# A nanobody against Flavobacterium TonB

A loop serine, ringed by polar side chains from the binder, marked the site on the target, the biopolymer transporter TonB from Flavobacterium. Beside the loop ran strands bearing tyrosine, leucine and lysine side chains.

Target sequence: MKNFLLLAVLFFSIQLGYGQEKTIHPNQNSLYSSAGIEVKPDFPGGIKEFHKYIAKNYITPREAKEIKGKIYVTFIVEIDGSLTDIKVLRDLGFGTSEEAIRVLKLSPKWIPGQQKGMQVRSLFTLPISINGF

Starting nanobody sequence: QVQLQESGGGLVQPGGSLRLSCAASGGTFITLQSSWVRQAPGEGREWVSSILEFDGRTFYADSVKGRFTIARDNVKNTLYLLMDSLKSDDTAVYYCAKEVYRDESGTHEHWGQGTQVTVSS

The predicted pose of the binder on its target:
Amino acid sequence: MKNFLLLAVLFFSIQLGYGQEKTIHPNQNSLYSSAGIEVKPDFPGGIKEFHKYIAKNYITPREAKEIKGKIYVTFIVEIDGSLTDIKVLRDLGFGTSEEAIRVLKLSPKWIPGQQKGMQVRSLFTLPISINGF
Amino acid sequence: QVQLQESGGGLVQPGGSLRLSCAASGGTFITLQSSWVRQAPGEGREWVSSILEFDGRTFYADSVKGRFTIARDNVKNTLYLLMDSLKSDDTAVYYCAKEVYRDESGTHEHWGQGTQVTVSS
């Protein structure tokens, strides 16, 4: 049975001609918030495994050994699981943010989020603890 | 415990405007991202808009760009959704959602009870 959610875009069907099916699918180029999608993105094995990955791979810069706190990072989990557009929202200085970005760039592929059965790009935000917070 | 309360919904004519509010309470927490999500009758949830709390960047679903504006008031700890040029397709229950961080338990998602918006002539 056709999902009647697909009918919500019928009012916009006058915008035909972009090579899209009339059935509604999530736009894979659009960016979704994790709060609004049906399946959230996740690190393989869950967020505890991500923390273990950080603990194993993050090398505290020499200049930062006296720095305690959390760095807040955002990134896009792409449909292929890669992380892009990595930004640090609160920099503690002394190379801490640069190291966080390096470690995230080396991350194993994440599991992408899903909406209506399709993988979507999604924004993810989380803290990284520096020196045991 | 984080509690979210939406308000401002109601019945409005096509082309009209509404402002939704979401008041947050329940002690001290760090909000990472705040969002509006809606659900029309018989449909799944549809993300509408988000704001990143630390830098203020805003994001909108294609279906609402140019018509809706997300904003927040840090003094009142209140999230807003300004809805202009409303269409019958915007009829839904609108939920406020927040991703919050707590030291001992990590990142958690909290939802309000929702407020009904009905656009009909």
């Amino acid at each position: 049975m056709k999902n009647f959610l697909l009918l919500a875009v019928l009012f916009f069907s006058i915008q035909l001609g972009y090579g899209q099916e009339k059935t509604i699918h999530p736009n894979q180029n659009s960016l979704y918030s994790s709060a609004g999608i049906e399946v959230k993105p996740d690190f393989p094995g869950g967020i505890k495994e991500f923390h273990k990955y950080i603990a194993k791979n993050y090398i505290t810069p020499r200049e930062a050994k006296e720095i305690k706190g959390k760095i807040y990072v955002t990134f896009i989990v792409e449909i292929d699981g890669s992380l892009t557009d990595i930004k640090v929202l609160r920099d503690l200085g002394f190379g801490t943010s640069e190291e966080a970005i390096r470690v995230l760039k080396l991350s194993p592929k994440w599991i992408p989020g899903q909406q209506k059965g399709m993988q979507v790009r999604s924004l993810f935000t989380l803290p990284i603890s520096i020196n045991g917070f | 415990q984080v509690q979210l309360q939406e308000s401002g919904g109601g019945l409005v004519q096509p082309g009209g405007s509404l402002r939704l509010s979401c008041a947050a309470s329940g002690g001290t927490f760090i909000t990472l991202q705040s969002s509006w999500v809606r659900q029309a009758p018989g449909e799944g949830r549809e993300w509408v808009s988000s704001i990143l709390e630390f830098d203020g960047r805003t994001f909108y679903a294609d279906s609402v760009k140019g018509r809706f504006t997300i904003a927040r008031d840090n003094v009142k700890n209140t999230l807003y959704l300004l809805m202009d040029s409303l269409k019958s397709d915007d009829t839904a229950v609108y939920y406020c959602a927040k991703e919050v961080y707590r030291d001992e338990s990590g990142t958690h998602e909290h939802w309000g009870q929702g407020t009904q918006v009905t656009v009909s002539s």

Every structure here was predicted, and changes in binding were computed from those structures rather than measured. Each candidate was made from the current lead and compared with it. Residues are numbered sequentially along each chain, not by an antibody scheme.

## Lysine in place of Ser50

The binder's Ser50, in CDR2, hydrogen-bonded to the loop serine, target Ser33. With lysine there, predicted binding was reduced, and the starting design remained the current lead. No reliable pose emerged, perhaps because a long, charged side chain could not fit where a small hydroxyl had sat.

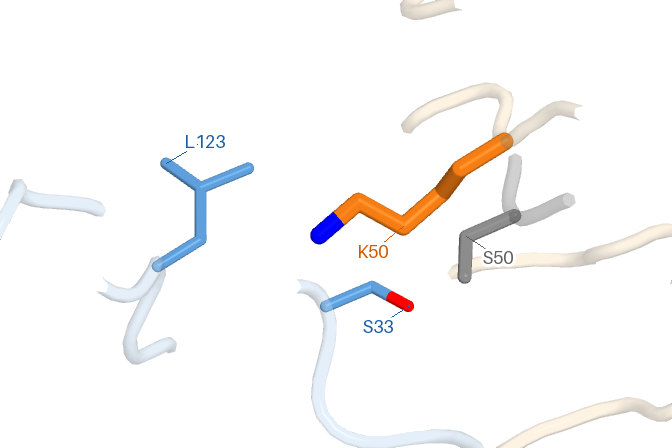
Lysine (orange) in place of Ser50 (gray), with target Ser33 and Leu123 in blue. Only one of the repeated predictions is pictured each time, with dashes for its possible hydrogen bonds; some don't hold up in repeat predictions, and the text doesn't count them.

## Tyrosine in place of Leu32 and Arg57, phenylalanine in place of Asp55

This candidate introduced three aromatic rings. In CDR1, Leu32 had rested against target Tyr72 and Thr125. In CDR2, Asp55 had grazed target Leu89, and Arg57 had lain against the like-charged target Lys87. The candidate scored below the current lead and was dropped. It could not be placed with confidence, and although added bulk was a plausible cause, no single substitution could be blamed.

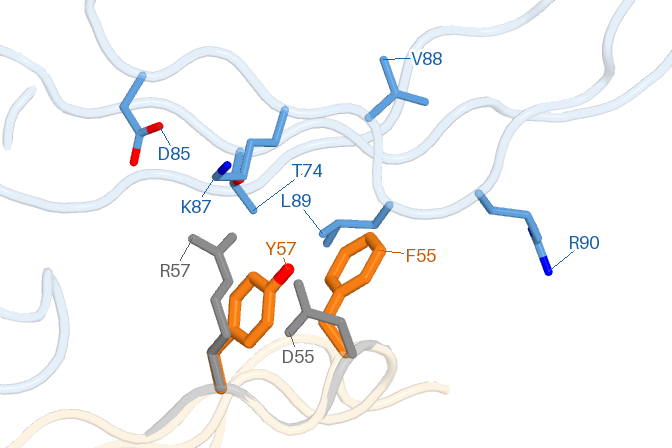
Tyrosine in place of Arg57 and phenylalanine in place of Asp55, laid onto the earlier pose near target Lys87 and Leu89.

## Valine in place of Phe54

Phe54 in CDR2 leaned on target Tyr72 and Leu89. Substituting valine left predicted binding essentially unchanged, and phenylalanine stayed. Valine reached only Leu89, suggesting that the ring's contact with Tyr72 had brought little net benefit.

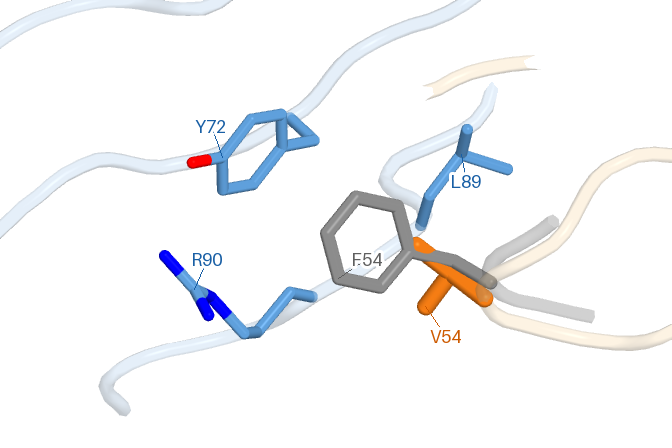
Valine in place of Phe54, with target Tyr72, Leu89 and Arg90.

## Methionine in place of Phe54

Methionine next replaced the same ring beside target Tyr72 and Leu89. The modelled interaction got stronger, and this candidate became the current lead. Methionine touched both residues, so the partners alone did not explain the gain. Its flexible chain may have fitted them more comfortably than a rigid ring.

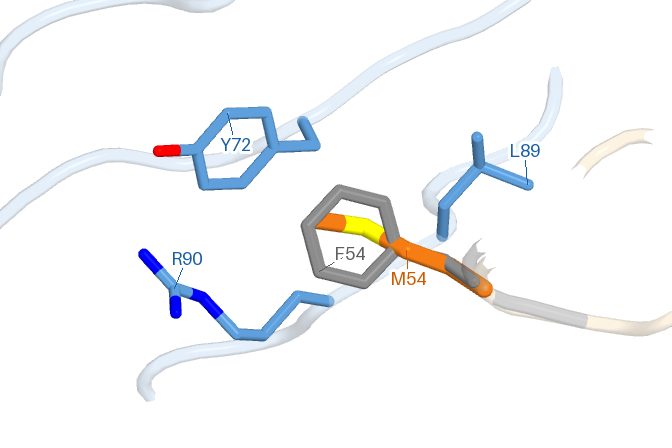
Methionine in place of Phe54, with target Tyr72, Leu89 and Arg90.

## Arginine in place of Gln33, glycine in place of Ser50, glutamine in place of Glu99

The binder's Gln33 and Ser50 both hydrogen-bonded to target Ser33, while Glu99 in CDR3 brushed target Thr125. Replacing them together was predicted to diminish binding greatly, and the set was discarded. No dependable pose was found. Disrupted hydrogen bonding around Ser33 was a likely contributor, though the individual effects could not be separated.

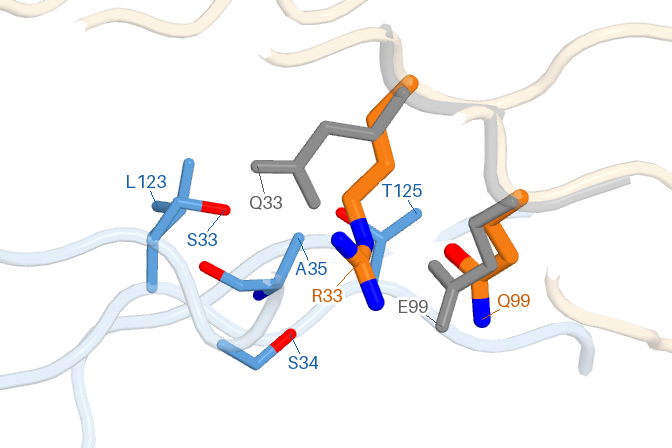
Arginine in place of Gln33 and glutamine in place of Glu99, laid onto the earlier pose near target Ser33, Ser34 and Thr125.

## Leucine in place of Met54

Met54, lying against target Tyr72 and Leu89, was exchanged for leucine. The candidate scored about level with the current lead, which kept methionine. Leucine held both contacts, and the binder's Tyr101 gained one with Tyr72. Either aliphatic side chain seemed long enough to span this patch.

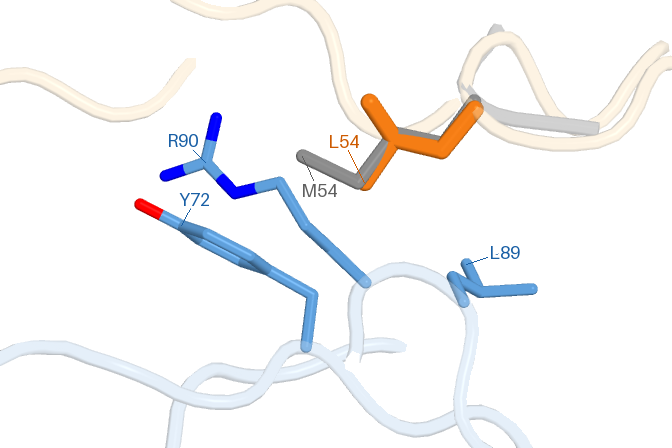
Leucine in place of Met54, with target Tyr72, Leu89 and Arg90.

## Leucine in place of Ile30

Ile30 in CDR1 only skimmed target Tyr72 and Arg90. With its isomer leucine, predicted binding was about the same, and the substitution was not kept. Leucine settled against Tyr72, but closer contact from this position apparently added little.

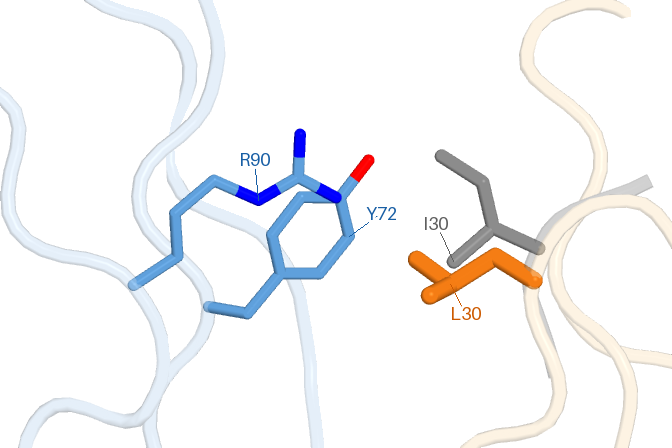
Leucine in place of Ile30, with target Tyr72 and Arg90.

## Valine in place of Tyr101

Tyr101 in CDR3 hydrogen-bonded to target Lys70 and pressed against it and target Pro127. Valine was predicted to boost binding and was carried forward. It gave up the hydrogen bond and nestled against target Lys70 and Tyr72. Elsewhere, the binder's Leu32 reached target Leu126, while its Gln33 touched target Thr125 and its Glu99 hydrogen-bonded to that threonine. The smaller side chain may have let its neighbours approach the strands more closely.

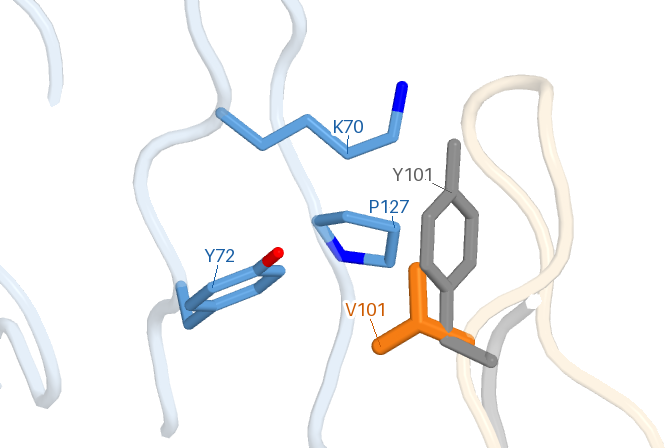
Valine in place of Tyr101, with target Lys70, Tyr72 and Pro127.

## Glutamate in place of Asp103

Asp103 in CDR3 made a hydrogen bond through its backbone to target Lys70. Lengthening it to glutamate left the modelled interaction much as it was, so aspartate remained. Glutamate made only glancing contact with Lys70, and the binder's Val101 lost its packing there, which suggested that this lysine contributed little.

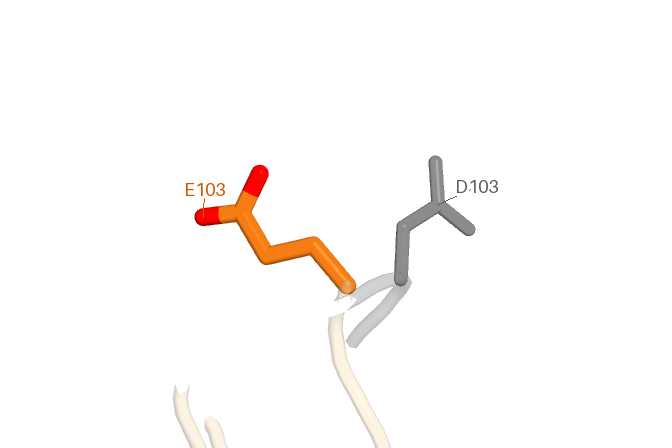
Glutamate in place of Asp103, with no target residue near enough to be drawn.

## Aspartate in place of Glu104

Glu104, also in CDR3, scarcely reached target Lys70. Shortening it to aspartate made no appreciable difference to predicted binding, and the current lead stood. Aspartate had no persistent target contact, consistent with a position at the rim of the interface.

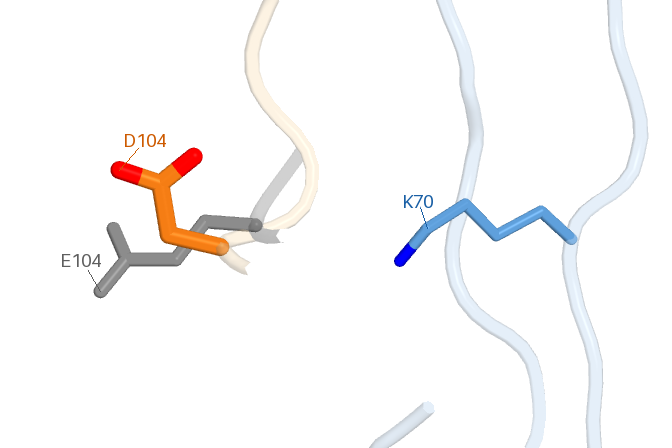
Aspartate in place of Glu104, with target Lys70.

## Threonine in place of Arg57, leucine in place of Val101, isoleucine in place of Thr107

The binder's Arg57 held its positive charge beside target Lys87, Val101 touched target Lys70 and Tyr72, and Thr107 rested on target Pro127. With all three replaced, the candidate scored above the current lead and succeeded it.

The pose shifted. Thr57 only brushed Lys87, Leu101 lay against Tyr72 and Pro127, and Ile107 met target Leu126. The binder's Gln33 gained hydrogen bonds to target Ser34 and the backbone of target Leu123, and its Ser35 gained one to the backbone of target Ala35. In exchange, Leu32 parted from Leu126, and Gln33 from target Thr125. Relief of charge repulsion and better nonpolar packing may both have helped, but no substitution was tested alone.

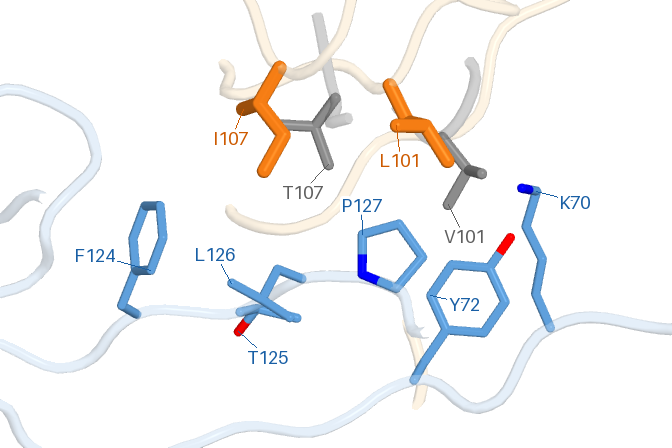
Leucine in place of Val101 and isoleucine in place of Thr107, with target Lys70, Tyr72, Leu126 and Pro127.

## Phenylalanine in place of Leu32

The binder's Leu32 still sat against target Tyr72 and Thr125. With phenylalanine, the modelled interaction got much weaker, and leucine was retained. The ring kept both partners and added target Leu89, but the nanobody moved. Despite new contacts elsewhere, its Gln33 and Ser35 lost their recently gained hydrogen bonds. The larger side chain probably pushed the binder out of register with the target loop.

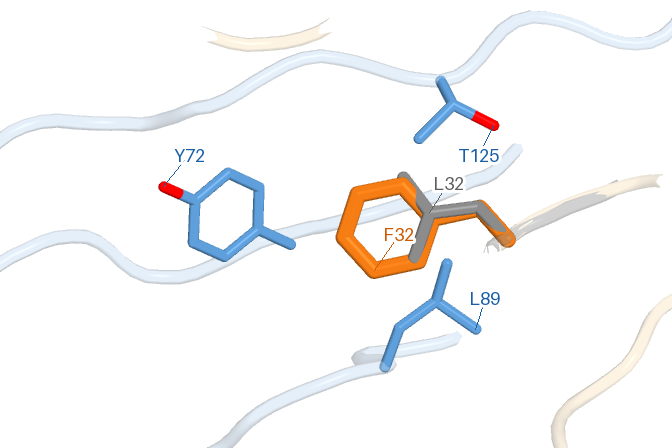
Phenylalanine in place of Leu32, with the old binder laid onto the new pose near target Tyr72, Leu89 and Thr125.

## Histidine in place of Glu109

Glu109 in CDR3 lay along target Lys40, formed a salt bridge with it, and hydrogen-bonded to the backbone of target Gly36. The histidine candidate scored far below the current lead and was set aside. Histidine merely rested on target Ala35, and in the altered pose the binder's Gln33 lost its bonds to target Ser34 and Leu123. A mostly neutral ring presumably could not stand in for the carboxylate.

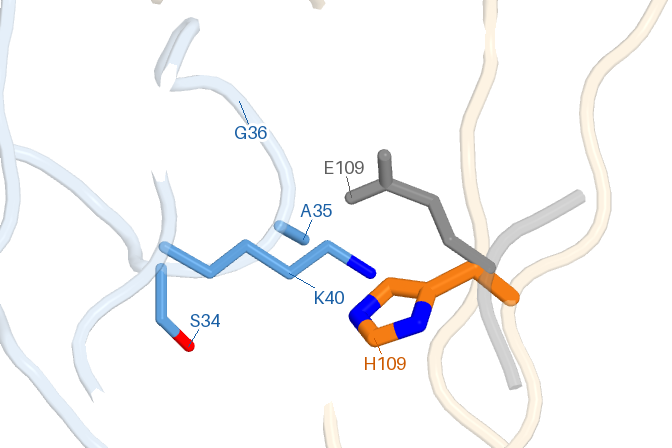
Histidine in place of Glu109, with target Ala35, Gly36 and Lys40.

## Aspartate in place of Glu109

Aspartate preserved the charge of Glu109 while shortening the side chain that joined target Lys40 and Gly36. Predicted binding was sharply reduced, and glutamate stayed. The salt bridge survived, but the bond to Gly36 did not, and the pose changed at the expense of hydrogen bonds from the binder's Gln33 and Ser35. This position appeared to need reach as well as charge.

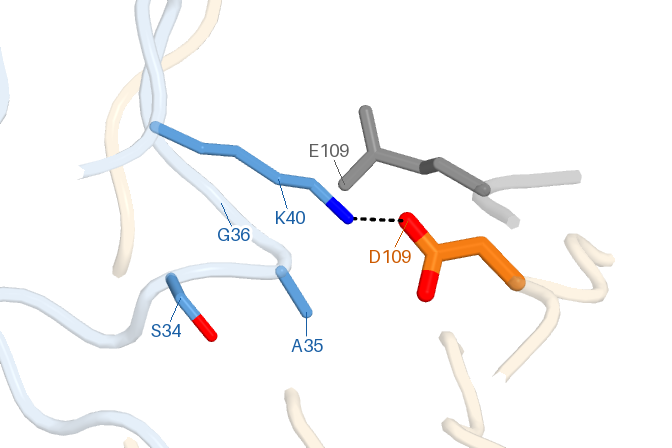
Aspartate in place of Glu109, with target Ala35, Gly36 and Lys40.

## Glutamate in place of Met54

Glutamate put a charge where the binder's Met54 covered target Tyr72 and Leu89. The substitution was predicted to diminish binding severely and was not adopted. No trustworthy pose remained to inspect, but the cost of stripping water from a carboxylate against a largely nonpolar patch was a likely reason.

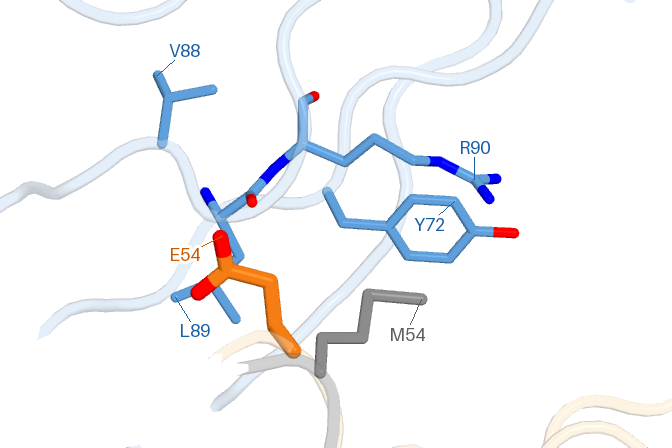
Glutamate in place of Met54, laid onto the earlier pose near target Tyr72, Leu89 and Arg90.

## Leucine in place of Asp55

In the current lead, Asp55 formed a salt bridge with target Lys87 and touched target Leu89. Leucine made the modelled interaction far weaker, so aspartate was kept. Leucine contacted both residues but could not pair with the lysine's charge. The binder shifted, gaining contacts with Leu89 while losing hydrogen bonds to target Ser34, Ala35 and Leu123. The salt bridge may therefore have helped to fix the pose.

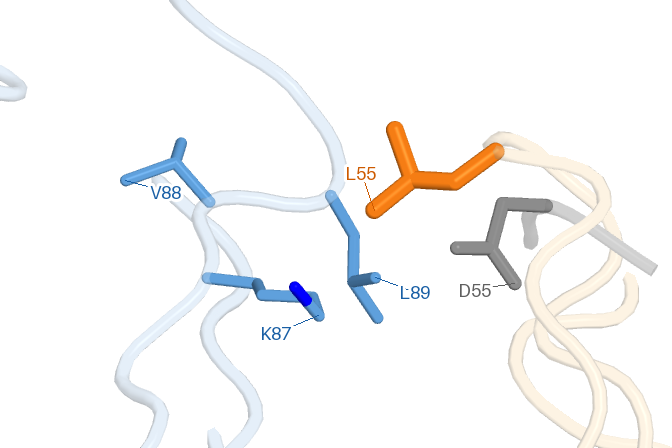
Leucine in place of Asp55, with target Lys87, Val88 and Leu89.

## The resulting design

The best design carried methionine in place of Phe54, threonine in place of Arg57, leucine in place of Tyr101 and isoleucine in place of Thr107. It scored far above the starting nanobody, and its interface was predicted with confidence.

Final sequence: QVQLQESGGGLVQPGGSLRLSCAASGGTFITLQSSWVRQAPGEGREWVSSILEMDGTTFYADSVKGRFTIARDNVKNTLYLLMDSLKSDDTAVYYCAKEVLRDESGIHEHWGQGTQVTVSS

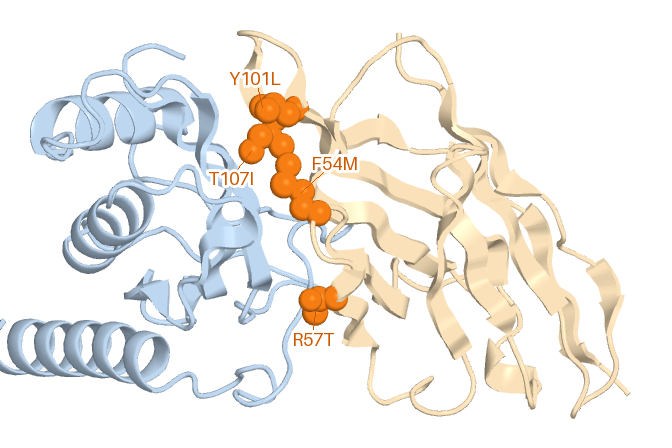
The whole final complex, with the target pale blue, the binder pale orange and the side chains that differ from the start as orange spheres.

## What the target wanted from a binder

At the target loop from Ser33 to Lys40, the predictions favored precisely placed polar groups: the binder's Gln33, Ser35, Ser50 and Glu99, and a full-length glutamate at 109. The binder's Trp47, Phe59 and Trp111 added aromatic packing around them.

Along the strands bearing Tyr72, Leu89, Leu126 and Pro127, they favored aliphatic side chains: leucine at binder position 32, methionine or leucine at 54, and valine over tyrosine at 101. Leu101, Ile107 and a neutral Thr57 were supported only as a set. Beside target Lys87, aspartate was preferred to leucine at 55, while conservative substitutions at 30, 103 and 104 mattered little.

The predictions argued against an aromatic ring at 32, lysine at 50, glutamate at 54, and a shorter or neutral side chain at 109. Extra nonpolar contact did not pay when it came at the cost of hydrogen bonds to the loop.